A binder at this site must cover leucine and isoleucine side chains on neighbouring helices while also satisfying the serines, acidic groups and exposed backbone among them. The target is a DUF3168 domain-containing protein, and the binder is a 115-residue nanobody.

Target sequence: MTNLPEVNVRNILKNSKALVSLMDSIRGQSLAIMPIYTFAIPEDYQKNESNPVIRVTPVPKEDAHYADNERFLVDTFVQVDFWINKKDTSGLALMQDLIYQELHKNGYERYQPERSIDPDYTEQIMVTGLFRGRIYNEQS

Starting nanobody: EVQLVESGGGLVQTGDSLRLSCAASGSLGSNYLMAWFRQAPGKQRELVARVFSGSGPYYADFAKVRFTISRDTAKQTVYLQMSSLRPEDTAVYYCAVFTSIGAYWGQGTQVTVSS

Co-folded model of the target and the binder:
């Protein structure tokens, strides 16, 4: 049995000491709760002092492959967003690269270019990456 | 492969200064972050200071007045000048380098400040 794709990805990222240490280094402190969430960022962490934070959401899309009338292989899709303060944009590429490296090591591939979004009147930038993973069902 | 060599720690008295050094071997690429962390016994590791390849330094609140981070890009070396040392600065100090492909840590250098 496997976890939901967004939970798998969140677990991969939160277990990366390199990524977590980079996030703490950019923020200037560790947070009591790991700032990598599924679906929604808690209200207490929706402030610039918490950045960078990561959100993982599922993309509502699934490609299944069958063998012997059973699901053998499923392509799943997740969206990985992070927020970084404009004053810290020197760290933006490192965040993108480490997220990519950790997911790539675990069988997730980026399938669309990452995008930076600079919302008006905010001191932060949102960066979105789209990733595809494969889940194998090994039945005997 | 990136390797880090730290030096400059030691036993000093309250009010003394120390300069820590950390030299990186291997290729860091064009975009990297060098940082100093510290860990006192029984406490969590905490950021002291950091510097990006292309931007100025950042300091934790406790370090802003007394510590200075600097670097020599040609030698791939980062320094931490610590002044007016206090017993609460006693910790193992770690150098870290974050690159596009990973993070690398030194083995740590002990700083002990006696009263």

Every structure and outcome here comes from computation, with nothing measured in an assay. Residues are numbered sequentially along each chain, not by an antibody scheme.

At the start, the binder's R50 hydrogen-bonds to the backbone of target S25 and I26 and forms a salt bridge with target D88. Binder F52 lies against target S90, G91 and L94, and binder F98 against target S21 and L22. Each mutant is compared with the baseline, the best design so far.

## P57T + I101L

Does P57T + I101L weaken binding? No, predicted binding is stronger, and this mutant becomes the baseline.

Binder position 57, in CDR2, has no lasting target contact as either residue, and 101, in CDR3, only grazes target L98 and Q101 either way. Elsewhere, target I26 trades side-chain packing with binder R50 for contact with F52, and binder S55 now hydrogen-bonds to target S90 through backbone. These small shifts do not clearly explain the gain.

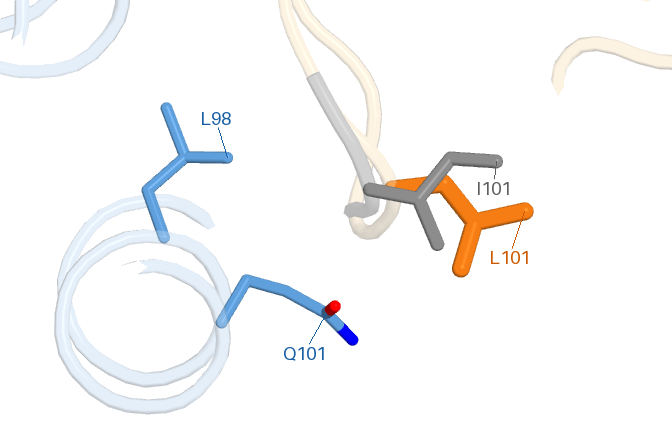
I101L beside target L98 and Q101, with the old side chain gray, the new one orange and target residues blue. Throughout, dashed lines are the polar contacts of just the one model drawn; some don't hold up in repeat predictions, and the text doesn't count them.

## F98E

What happens to affinity with F98E? Predicted affinity falls sharply, and the baseline stays.

F98, in the binder's CDR3, covers target S21 and L22, and the mutant cannot be placed reliably on the target. A charged carboxylate is probably a poor substitute for a ring lying against leucine.

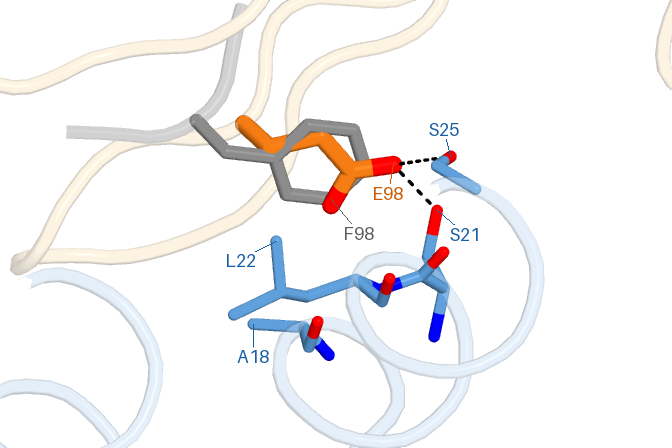
F98E with target A18, S21, L22 and S25.

## F52K + T99V

True or false: F52K + T99V binds about as well as the baseline? False; it is predicted to bind far worse and is dropped.

Binder F52, in CDR2, rests on target I26, S90 and G91, while T99, in CDR3, skims target L94 and L98. No dependable complex emerges. Losing the ring is a plausible cause, but neither replacement is tested alone.

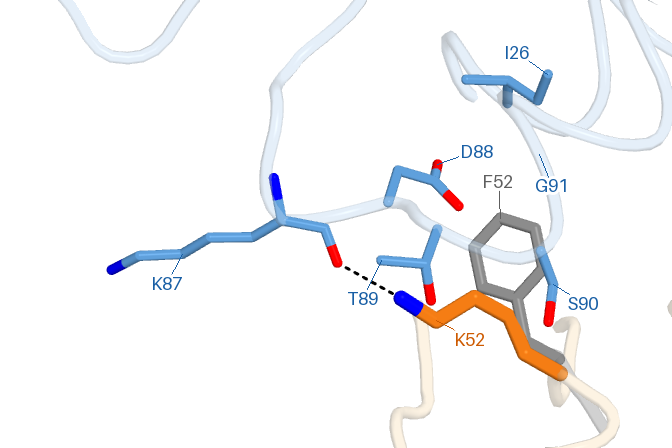
F52K among target I26, D88, S90 and G91.

## F98L + A103P

Should we expect F98L + A103P to improve binding? No, expect a steep decline; neither replacement is kept.

The binder's CDR3 gives up the ring facing target S21 and L22 and the alanine touching target A18, and the binding mode becomes uncertain. Leucine may fill the space poorly, or proline may distort the loop.

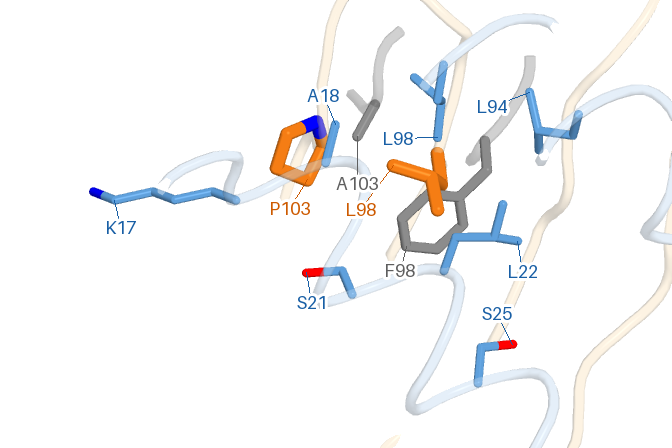
F98L + A103P near target A18, S21 and L22.

## F52K + F98W

Does F52K + F98W make a weaker binder? Yes, a much weaker one in the prediction, so the baseline stands.

Binder W98 keeps the contacts with target S21 and L22, reaches S25, and hydrogen-bonds to S21 and the A18 backbone. Binder K52 exchanges the old ring's contacts for a salt bridge to target D88, while binder R50 loses its own bridge there. The lysine may simply displace an existing partner: a new bond need not be a net gain.

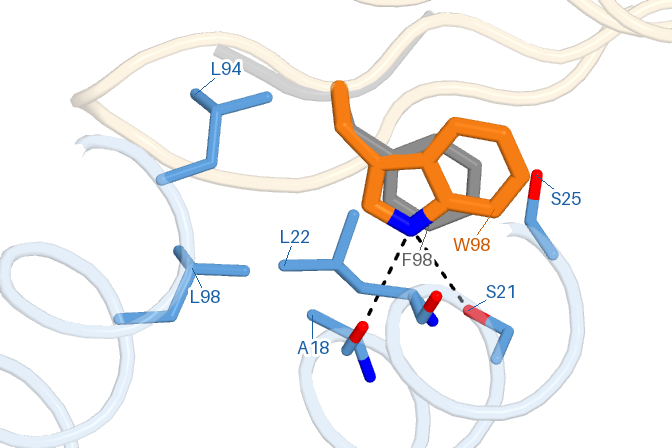
F98W with target A18, S21, L22 and S25.

## S100P

How does affinity respond to S100P? Computed affinity falls, and serine stays.

In the binder's CDR3, proline keeps serine's contact with target D97 and adds L94, but binder F52 loses target I26. Proline has neither a hydroxyl nor a backbone NH, and its rigidity may shift how the loop sits.

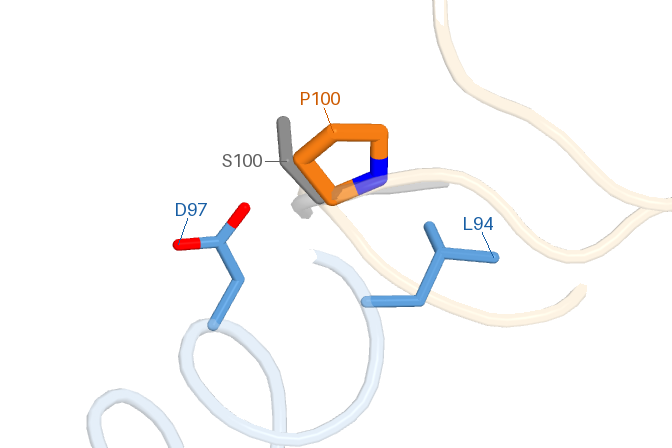
S100P beside target L94 and D97.

## R50K + T99S + L101P

Is it true that R50K + T99S + L101P matches the baseline? No, modelled binding is far worse, and the mutant is set aside.

Binder R50, in CDR2, links the backbone of target S25 and I26 to D88, whereas binder T99 and L101 only brush the target. The mutant finds no convincing fit. Lysine keeps the charge but probably cannot reproduce arginine's spread of hydrogen bonds, though the CDR3 replacements may also contribute.

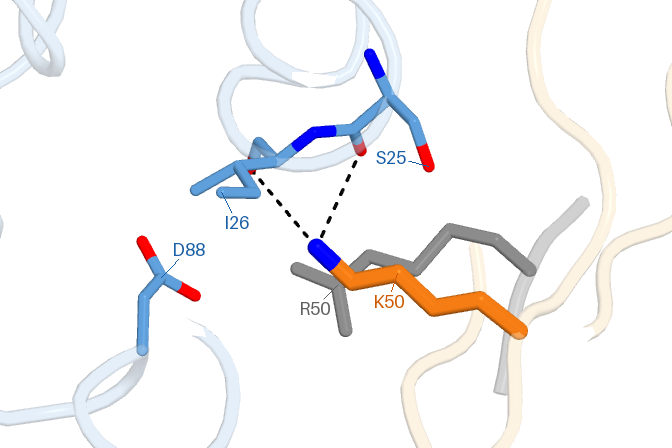
R50K with target S25, I26 and D88.

## Y32F + S100T + A103V

Would Y32F + S100T + A103V improve binding? No, a large decline is expected, and the baseline holds.

Binder position 32, in CDR1, still grazes target L94, and V103 still meets target A18. Binder T100 keeps target D97 and adds a backbone hydrogen bond to Q101, while binder S55 loses its bond to target S90. Such similar contacts leave the size of the loss unexplained.

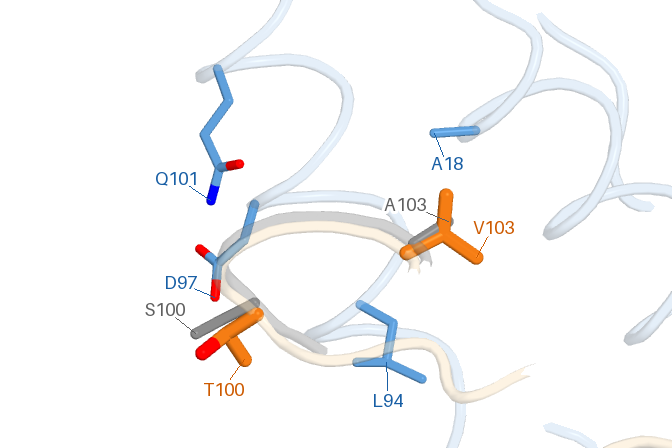
S100T + A103V near target A18, L94, D97 and Q101.

## S100N

Is the binder weaker with S100N? Yes, it is predicted to be weaker, so serine remains.

Both side chains touch target D97, and the contacts offer no explanation. Together with S100P, this suggests that serine's small size suits the position.

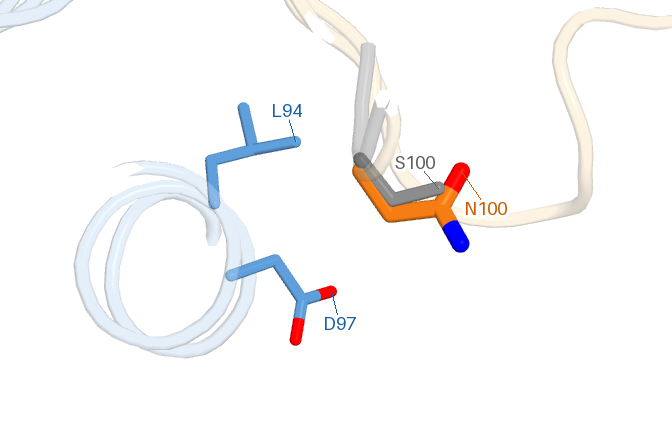
S100N beside target L94 and D97.

## L33Y + T99I

What does L33Y + T99I do to affinity? Predicted affinity drops steeply, and both replacements are discarded.

Binder L33, in CDR1, sits against target S25, and binder T99 lies at the edge of target L94 and L98. The mutant has no trustworthy placement. Both new residues are larger, so crowding is one possibility.

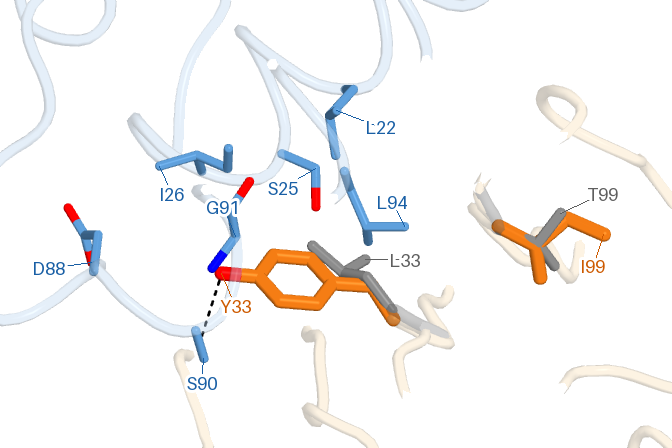
L33Y + T99I with target L22, S25, I26 and L94.

## Y32F + L33E + A103K

True or false: Y32F + L33E + A103K and the baseline bind about equally? False; computed binding is far worse, and nothing is carried forward.

Binder Y32 has only a glancing contact with target L94, but L33 and A103 present nonpolar side chains to target S25 and A18, respectively. Burying charges there could be costly, although no reliable complex is available to check this.

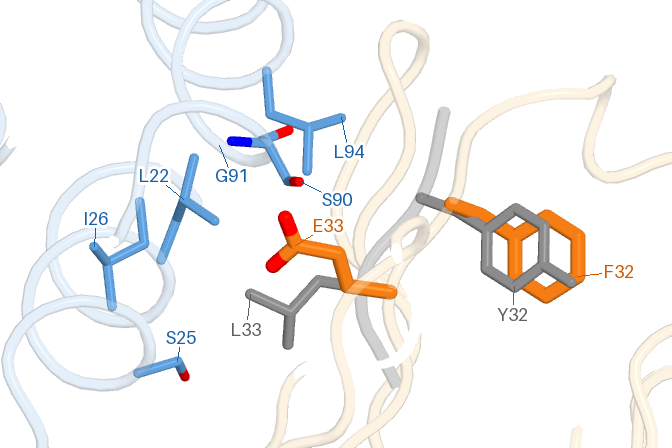
L33E + Y32F, overlaid on the baseline's pose, near target L22, S25, I26 and L94.

## S55W + S100Y

Should S55W + S100Y help? No, expect much weaker binding; the baseline is unchanged.

In CDR2, binder W55 only brushes target S90, where serine made a backbone hydrogen bond. Binder Y100 still meets target D97, and binder Y58 gains a hydrogen bond to the target's G28 backbone. One or both serine positions probably accommodate a large ring poorly.

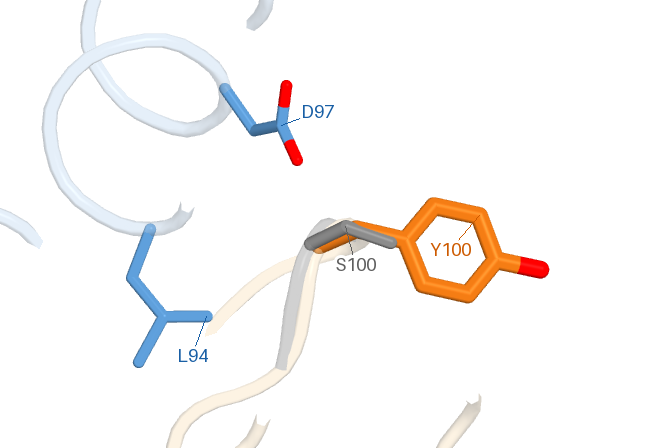
S100Y beside target L94 and D97.

## F52Y + G54P + Y58K

Does F52Y + G54P + Y58K weaken the binder? It is in fact predicted to bind more strongly, and all three CDR2 replacements enter the baseline.

Binder Y52 gives up target I26 and G91 but stays against S90 and hydrogen-bonds to its backbone. Binder K58 keeps target G28 and adds a hydrogen bond to the I26 backbone and a salt bridge with D88, despite the positive K87 nearby. Binder P54 makes no steady contact. In the framework, F37 gains target S21, and L47 a backbone hydrogen bond to target S30. Adding polar groups while keeping a ring at 52 may help, but the credit cannot be divided.

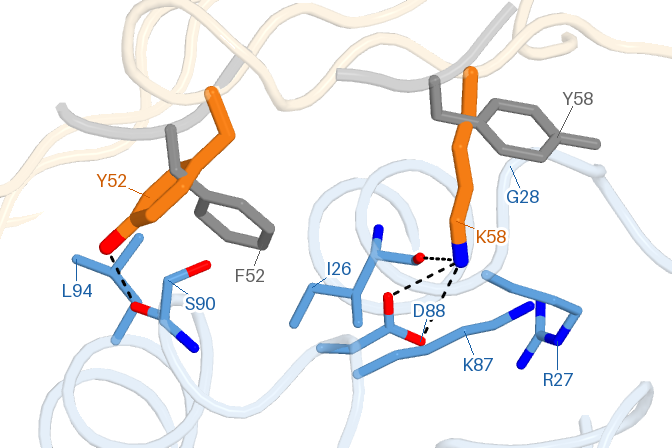
F52Y + Y58K among target I26, G28, K87, D88 and S90.

## Y52L + K58T

What happens to affinity with Y52L + K58T? Modelled affinity falls a long way, so tyrosine and lysine stay.

Binder L52 touches target S90 and G91 but loses the hydrogen bond. Binder T58 scarcely reaches target G28 and loses the links to I26 and D88, and binder L47 loses its bond to target S30. The shorter side chains seem unable to serve this polar patch.

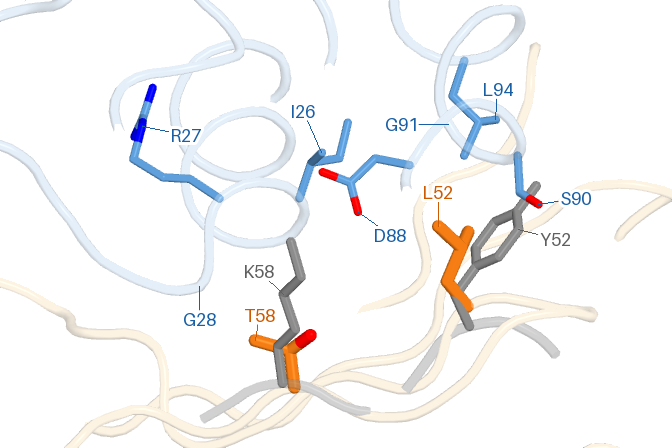
Y52L + K58T with target I26, G28, D88, S90 and G91.

## F98S + L101R + G102A

Is it true that F98S + L101R + G102A binds like the baseline? No, it is predicted to bind far worse and is rejected.

The mutant's position on the target is unresolved. In the baseline, binder L101 and G102 only skim the area around target Q101, so removing the ring from target S21 and L22 is the likeliest cause. That agrees with F98E, though it is not isolated here.

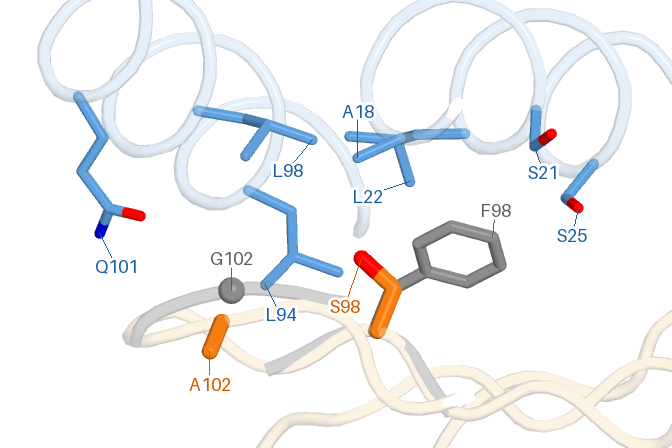
F98S + G102A, overlaid on the baseline's pose, near target S21, L22, L98 and Q101.

## S55G

Should we expect S55G to improve binding? Yes, improvement is expected, and this mutant becomes the baseline.

Neither residue at binder position 55 holds a contact in this background. Binder Y52 now touches and hydrogen-bonds to target D88, while binder K58 loses its bonds to target D88 and I26, so those appear dispensable. Glycine's flexibility may let CDR2 settle differently beside P54.

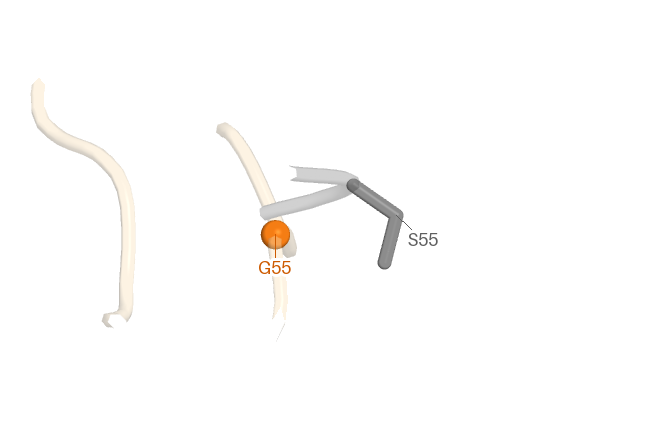
S55G, with no target residue close enough to be drawn.

## F98M

Does F98M make a weaker binder? No, predicted binding is about equivalent, and the baseline keeps phenylalanine.

Binder M98 covers the same target residues, S21 and L22, and binder L33 gains target L94. A large, flexible hydrophobic side chain can apparently stand in for the ring.

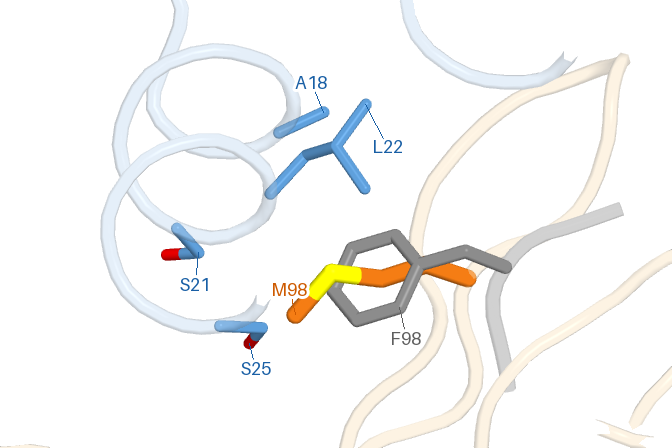
F98M with target A18, S21, L22 and S25.

## What the target wants

The best design carries F52Y + G54P + S55G + P57T + Y58K + I101L. It is predicted to bind far better than the start, with a confidently modelled interface.

Final sequence: EVQLVESGGGLVQTGDSLRLSCAASGSLGSNYLMAWFRQAPGKQRELVARVYSPGGTKYADFAKVRFTISRDTAKQTVYLQMSSLRPEDTAVYYCAVFTSLGAYWGQGTQVTVSS

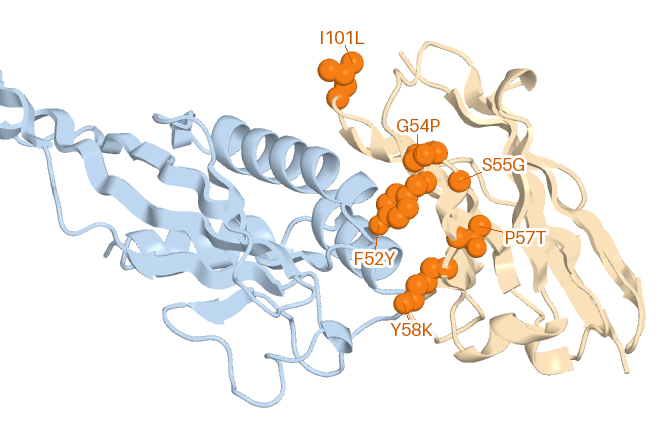
The final complex, with the target pale blue, the binder pale orange and side chains that differ from the start as orange spheres.

The predictions favor an interface built around binder positions 50, 52 and 98. Arginine at 50 joins the target's S25 and I26 backbone to D88. Position 52 suits a ring against target S90 and G91, with tyrosine also bonding to D88. Position 98 suits phenylalanine or methionine over target S21 and L22. Glutamate there fares badly, as do combinations containing leucine, serine or tryptophan.

Around these, the predictions favor leucine at binder 33, lysine at 58 along target R27 and G28, and small residues in the loops: G55, S100 and A103. Framework F37, L47 and W105 complete the surface. They argue against proline or asparagine at 100 and, less certainly because the replacements came in groups, against losing R50 or the ring at 52, adding bulk at 55, or putting charge or extra bulk at 33 and 103.